User: The target is a Teredinibacter globin: MNHSADFNDSFERNISNNYEMFFQAFYESFQAKSPEIKAVFQNTEKSRRHEMLEDSILMLMECSLNHAPSEHICRLAEFHRERGIPEAMYDVWLESLVETLYRLDAEFTAAEEEAWRAVLLPGISYMRQHAY
The starting binder is a nanobody: QVQLVESGGGLVRTGGSLRLSCAASGSIYGPNRMKWYRQAPGLQREWIATIRYRIPPEYASSVEGRFTGSRENEETVYLYLNNLEPEDTAVYYCEVTDAIDGETYWGQGTQVTVSS

In silico complex, binder last:
Amino acid sequence: MNHSADFNDSFERNISNNYEMFFQAFYESFQAKSPEIKAVFQNTEKSRRHEMLEDSILMLMECSLNHAPSEHICRLAEFHRERGIPEAMYDVWLESLVETLYRLDAEFTAAEEEAWRAVLLPGISYMRQHAY
Amino acid sequence: QVQLVESGGGLVRTGGSLRLSCAASGSIYGPNRMKWYRQAPGLQREWIATIRYRIPPEYASSVEGRFTGSRENEETVYLYLNNLEPEDTAVYYCEVTDAIDGETYWGQGTQVTVSS
Repeated sequence: MNHSADFNDSFERNISNNYEMFFQAFYESFQAKSPEIKAVFQNTEKSRRHEMLEDSILMLMECSLNHAPSEHICRLAEFHRERGIPEAMYDVWLESLVETLYRLDAEFTAAEEEAWRAVLLPGISYMRQHAY
Repeated sequence: QVQLVESGGGLVRTGGSLRLSCAASGSIYGPNRMKWYRQAPGLQREWIATIRYRIPPEYASSVEGRFTGSRENEETVYLYLNNLEPEDTAVYYCEVTDAIDGETYWGQGTQVTVSS
């Protein structure tokens, strides 16, 4: 199993080559999950929201590549703690992301889903452990 | 604690080329985007390019096809200015936004002067 190749191929299709549509669809899905989530972003410009998602994915990728929590993830965990972001929101975030991949990418596979989870979960687990 | 330094500006003739660079130093959280702006005398600062990690760069219509951005490494990006015209005369700035708190950092700028 080469999670790196499956992740990179689907990342290129969806993030690198479909940036605006992907991030717009993600936030439509994520904000629809609850009024609490919608409220988090109600005063955030669209372009800034897209940058936040982009940066979140990249920071989580860094953790996976390094096999260790990064300084960035530590800062992010503290930022979420200060803002009172509930632990369950990480699960909703990850599921919304996977949902969007399946919805927009006709080539997206179960192997690619497994790769995305393998790449993103280590950093998410770190944040849970240190925020809550 | 984030510092950005632009370089590579100078005087060039119409039709000429320059390579600008932007180097980041210090702790940079989320350096996946470096943006280029320019400010001509008496005008507002104008966005011209966004250079990203693993995502194709974006350009303002005023420079698309003539300017090309590239990433040297995690701390350094270049902007290649080709087919320069006097209207491209400006101070060129790079900009980074902290990924977590959204704070924006600017370099002090590098002057580009295009003579006829």
Where does it sit?

Expert: On a helical surface. All structures and outcomes here are computed, not measured, and numbering is sequential along each chain. Binder R33, in CDR1, forms salt bridges with the target's acidic E51, E54 and D55. CDR2 covers target F11, I15, Y19 and L58, while binder I100, in CDR3, rests against target H72, R75, L76 and F79.

User: With E to D at position 58 and D to T at position 101, does the binder attach better?

Expert: No, it is predicted to attach less well. Binder D58 no longer sits near the like-charged target E20, but binder T101 gives up a salt bridge to target R75. Neither swap is isolated. The start remains the template, the best design so far.

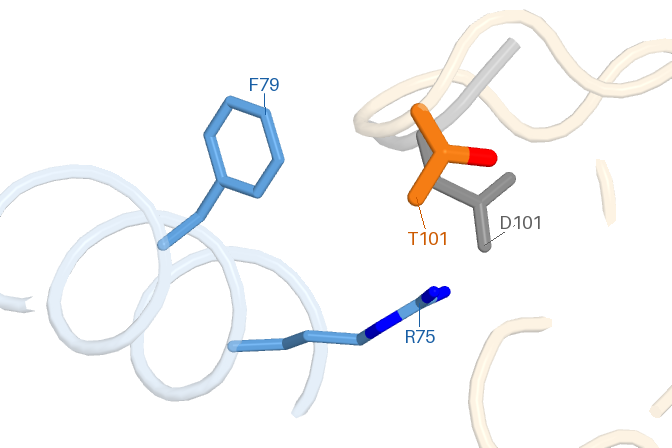
D to T at position 101, old side chain gray and new orange, with target R75 and F79 in blue. Here and below, any dashes link polar atoms that lie close in one sampled model; the description keeps to bonds found in a majority of the models.

User: Does R to F at position 54, with D to T at position 101, improve binding?

Expert: No, predicted binding worsens. Binder F54 lies against target F11, E54 and L58, but loses arginine's polar links to target N8, E12 and S16. Position 101 again loses its salt bridge.

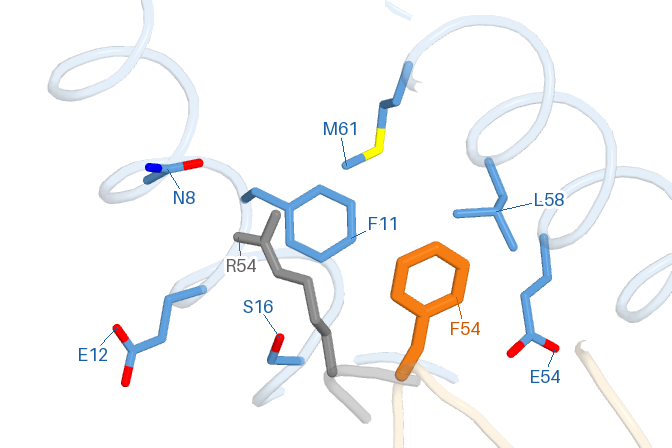
R to F at position 54, with target N8, F11, E12 and L58.

User: Verdict on R to K at position 33, I to L at position 55 and G to N at position 102?

Expert: Strongly detrimental in the prediction, with no reliable placement of the binder. Lysine keeps the charge but may not span the acidic patch as arginine's broad tip does, though the other swaps could contribute.

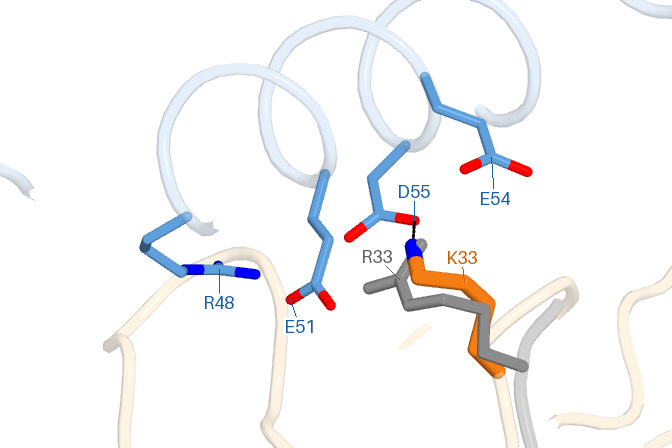
R to K at position 33, with target E51, E54 and D55.

User: Is attachment better after Y to R at position 53, P to K at position 56 and D to T at position 101?

Expert: Yes, predicted attachment improves, and this becomes the template. Binder K56 makes a backbone-to-backbone hydrogen bond with target S16 and touches target N17. Unlike proline, lysine has a backbone NH to donate, which may help. Binder R53 and T101 only graze the target.

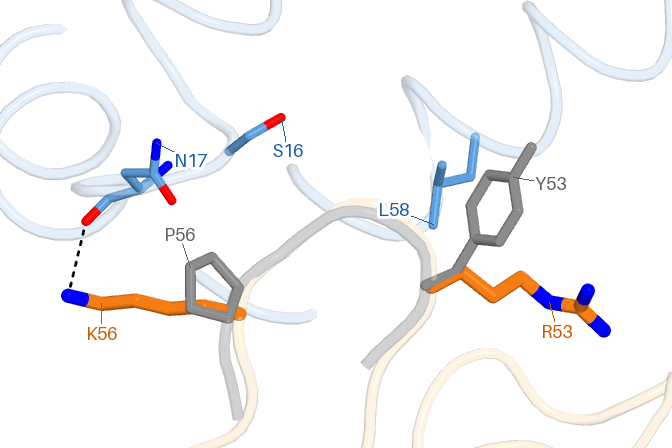
P to K at position 56 and Y to R at position 53, with target S16, N17 and L58.

User: Do N to Y at position 32 and R to Y at position 33 improve binding?

Expert: No, modelled binding is far worse, and the pose is uncertain. The swaps remove binder N32's hydrogen-bonding amide and R33's charge, probably leaving the acidic patch poorly matched.

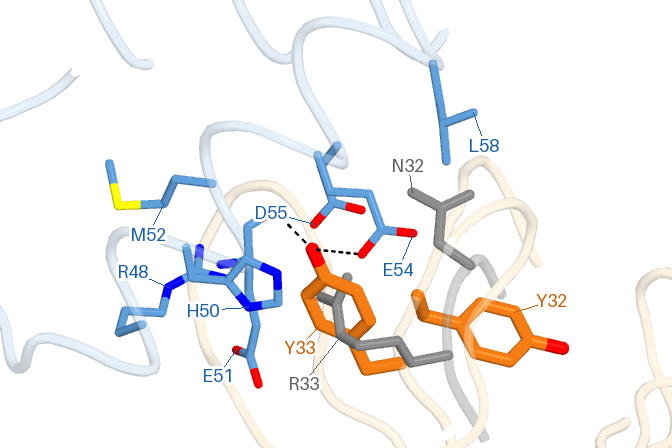
N to Y at position 32 and R to Y at position 33, with target E51, E54, D55 and L58.

User: Verdict on Y to T at position 29, R to P at position 33 and E to W at position 58?

Expert: Predicted to be very detrimental. No dependable pose emerges. Proline cannot replace binder R33's salt bridges, although the other swaps also alter residues touching target H72 and Y19.

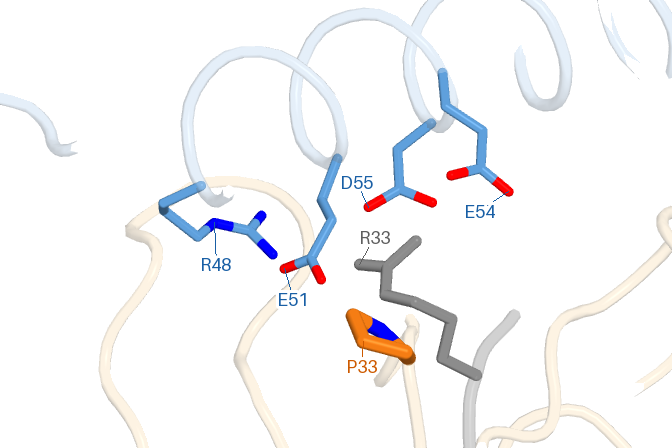
R to P at position 33, with target E51, E54 and D55.

User: Does it attach better with T to S at position 97 and A to G at position 99?

Expert: No, predicted attachment is about as before, so the template stays. Binder G99 loses contact with target D55 but keeps the backbone hydrogen bond to target R48, which needs no side chain. Binder position 97 stays peripheral.

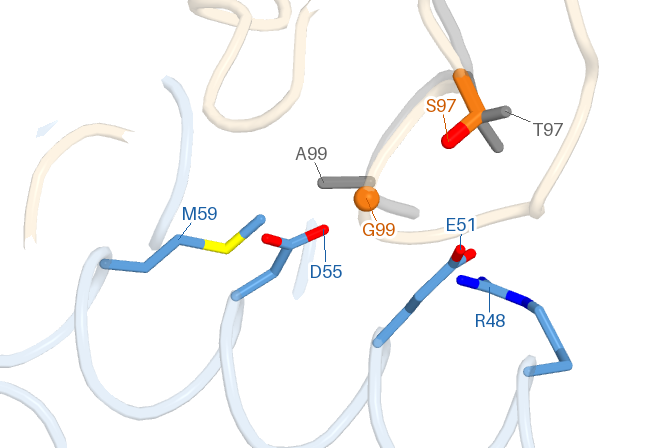
A to G at position 99 and T to S at position 97, with target R48, E51 and D55.

User: Do R to Y at position 33 and I to Q at position 100 improve binding?

Expert: No, computed binding is much worse, without a trustworthy pose. Besides losing R33's charge, the binder puts a polar amide where I100 meets the target's hydrophobic M59, L76 and F79. Either could hurt.

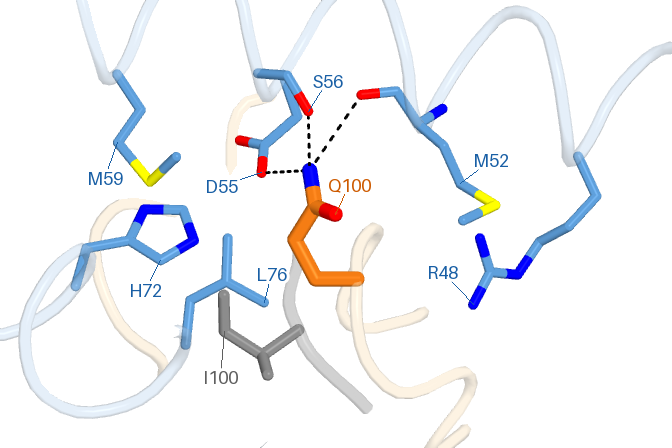
I to Q at position 100, with target M59, H72 and L76.

User: Verdict on I to E at position 100 and T to E at position 101?

Expert: Detrimental, as modelled. Binder E100 gains a hydrogen bond to target H72 and a salt bridge to target R75, but leaves target M59 and F79. Binder E101 reaches F79 instead, while binder D98 loses its bridge to R75. The added charges seem a poor trade for isoleucine's fit.

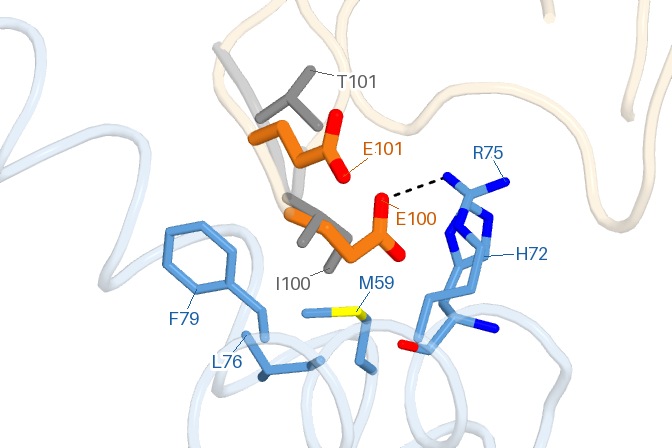
I to E at position 100 and T to E at position 101, with target H72, R75 and F79.

User: Is attachment better after R to E at position 54, A to S at position 99 and I to V at position 100?

Expert: No, it is predicted to be far poorer. Binder E54 loses a hydrogen bond to target N8, binder S99 loses one to target R48, and binder V100 falls short of target M59. Reversing a charge near an acidic surface may add to the cost.

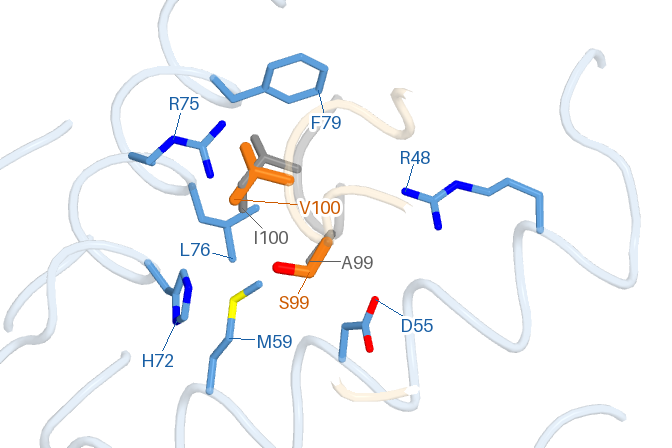
I to V at position 100 and A to S at position 99, with target R48, D55 and M59.

User: Do N to G at position 32 and G to D at position 102 improve binding?

Expert: No, expected binding is worse. Binder D102 gains a salt bridge to target R48, but binder G32 loses the hydrogen bond to target D55 and contact with target L58, possibly the greater effect.

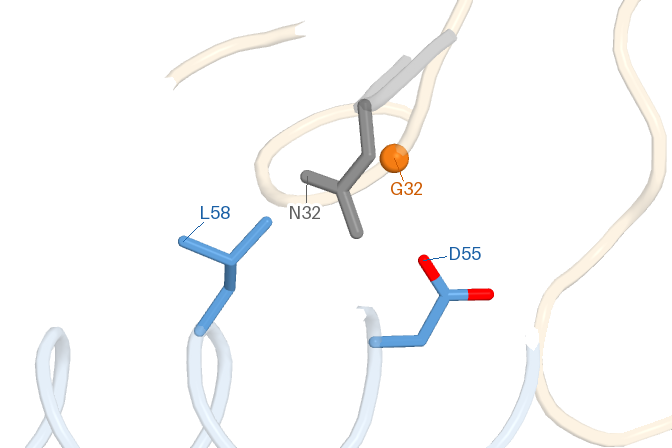
N to G at position 32, with target D55 and L58.

User: Verdict on R to W at position 33, R to Y at position 54 and I to V at position 100?

Expert: Heavily detrimental in the prediction. The binder cannot be placed reliably, as in every earlier trial replacing its R33, which points to the missing salt bridges.

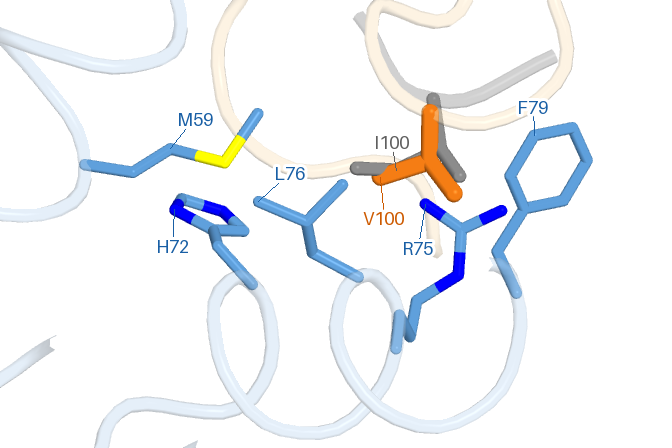
I to V at position 100, with target M59, L76 and F79.

User: Does it attach better with P to D at position 57 and E to D at position 58?

Expert: Yes, modelled attachment improves, making this the template. The shorter binder D58 keeps the hydrogen bond to target Y19 without approaching target E20, perhaps easing repulsion. Binder D57 has no lasting contact, so its share is unclear.

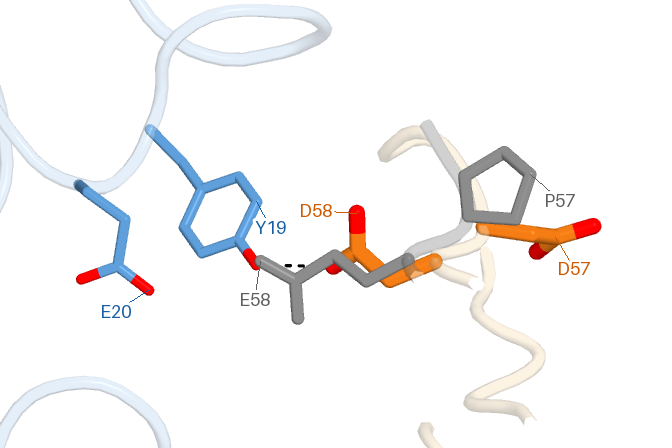
E to D at position 58 and P to D at position 57, with target Y19 and E20.

User: Do Y to S at position 29, T to S at position 97 and T to K at position 104 improve binding?

Expert: Yes, predicted binding improves, and all three enter the template. None of the new residues steadily touches the target, and binder Y29's contacts with target E71 and H72 vanish. Binder I100 gains a backbone hydrogen bond to target R48, but the contacts do not clearly explain the gain.

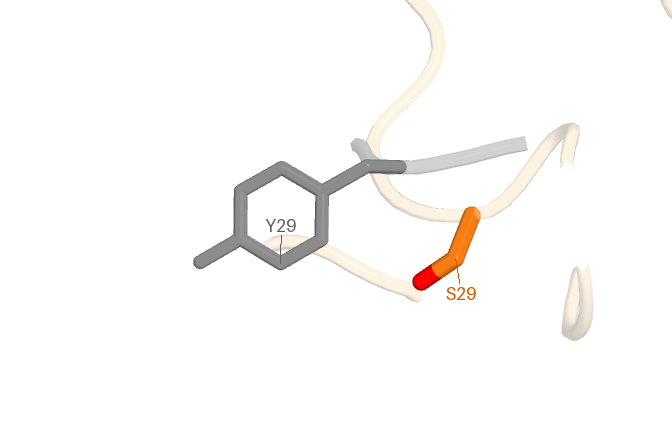
Y to S at position 29, with the old binder laid onto the new pose and no target residue near enough to draw.

User: Verdict on K to E at position 56 and G to L at position 102?

Expert: Detrimental, by prediction. Binder E56 keeps the backbone bond to target S16. Binder L102 touches target M52 and bonds to target R48, while binder I100 loses its own bond there. Negative charge at position 56 may suit this acidic target poorly, but the cause is unresolved.

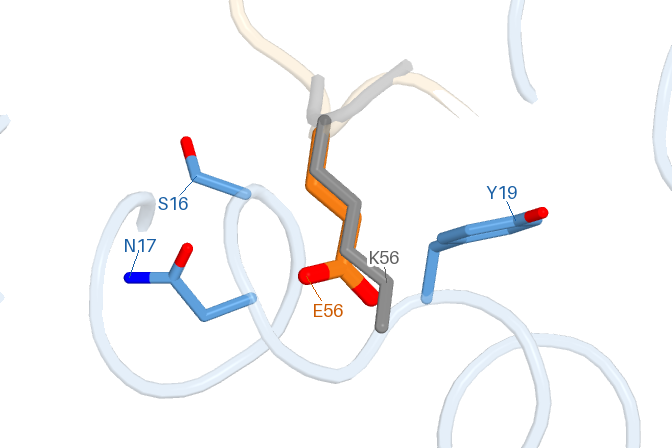
K to E at position 56, with target S16, N17 and Y19.

User: Is attachment better after R to Y at position 54, A to P at position 99 and I to V at position 100?

Expert: No, it is predicted to be about the same, so the template stays. Binder Y54 preserves the contacts with target F11, S16 and L58. Binder V100 loses target M59 and R48, but binder P99 picks up M59, perhaps compensating.

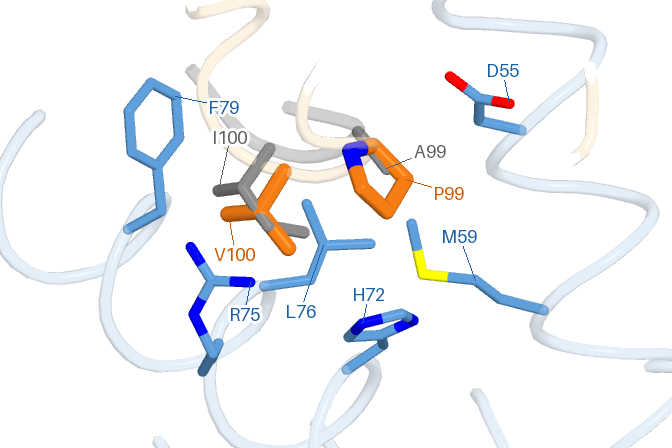
I to V at position 100 and A to P at position 99, with target D55, M59, H72 and F79.

User: Which design is best overall?

Expert: This template, predicted to bind far better than the start: QVQLVESGGGLVRTGGSLRLSCAASGSISGPNRMKWYRQAPGLQREWIATIRRRIKDDYASSVEGRFTGSRENEETVYLYLNNLEPEDTAVYYCEVSDAITGEKYWGQGTQVTVSS
It carries forward S29, R53, K56, D57, D58, S97, T101 and K104, and its interface is confidently modelled.

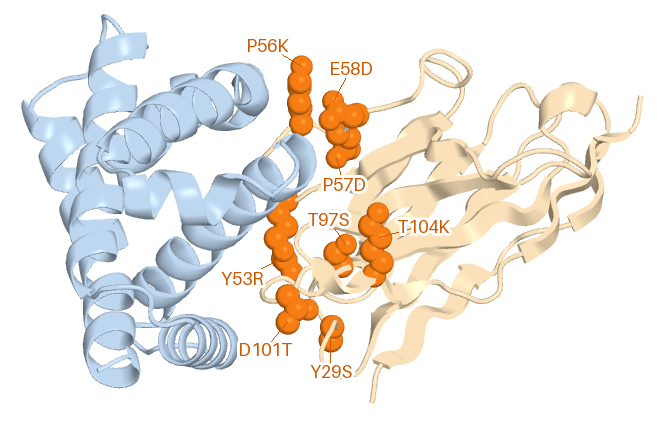
The final complex, target pale blue and binder pale orange, with side chains that differ from the start as orange spheres.

User: What does this target want from a binder?

Expert: The predictions favor positive charge against target E51, E54 and D55, supplied by binder R33, K35 and R52, with binder N32 adding a hydrogen bond. They favor hydrophobic side chains on either side: binder I55 against target I15 and Y19, and binder I100 against target M59, L76 and F79, beside the salt bridge from binder D98 to target R75.

In the binder's CDR2, they favor lysine at 56, its backbone bonded to target S16, and a short acid at 58, bonded to target Y19. Position 54 covers target F11 and L58 with arginine or, in one combination, tyrosine.

They disfavor designs that replace binder R33, strip the side chain from N32, make position 100 polar, or put acids at 54 or 56. Because these swaps all come with others, each preference is an inference.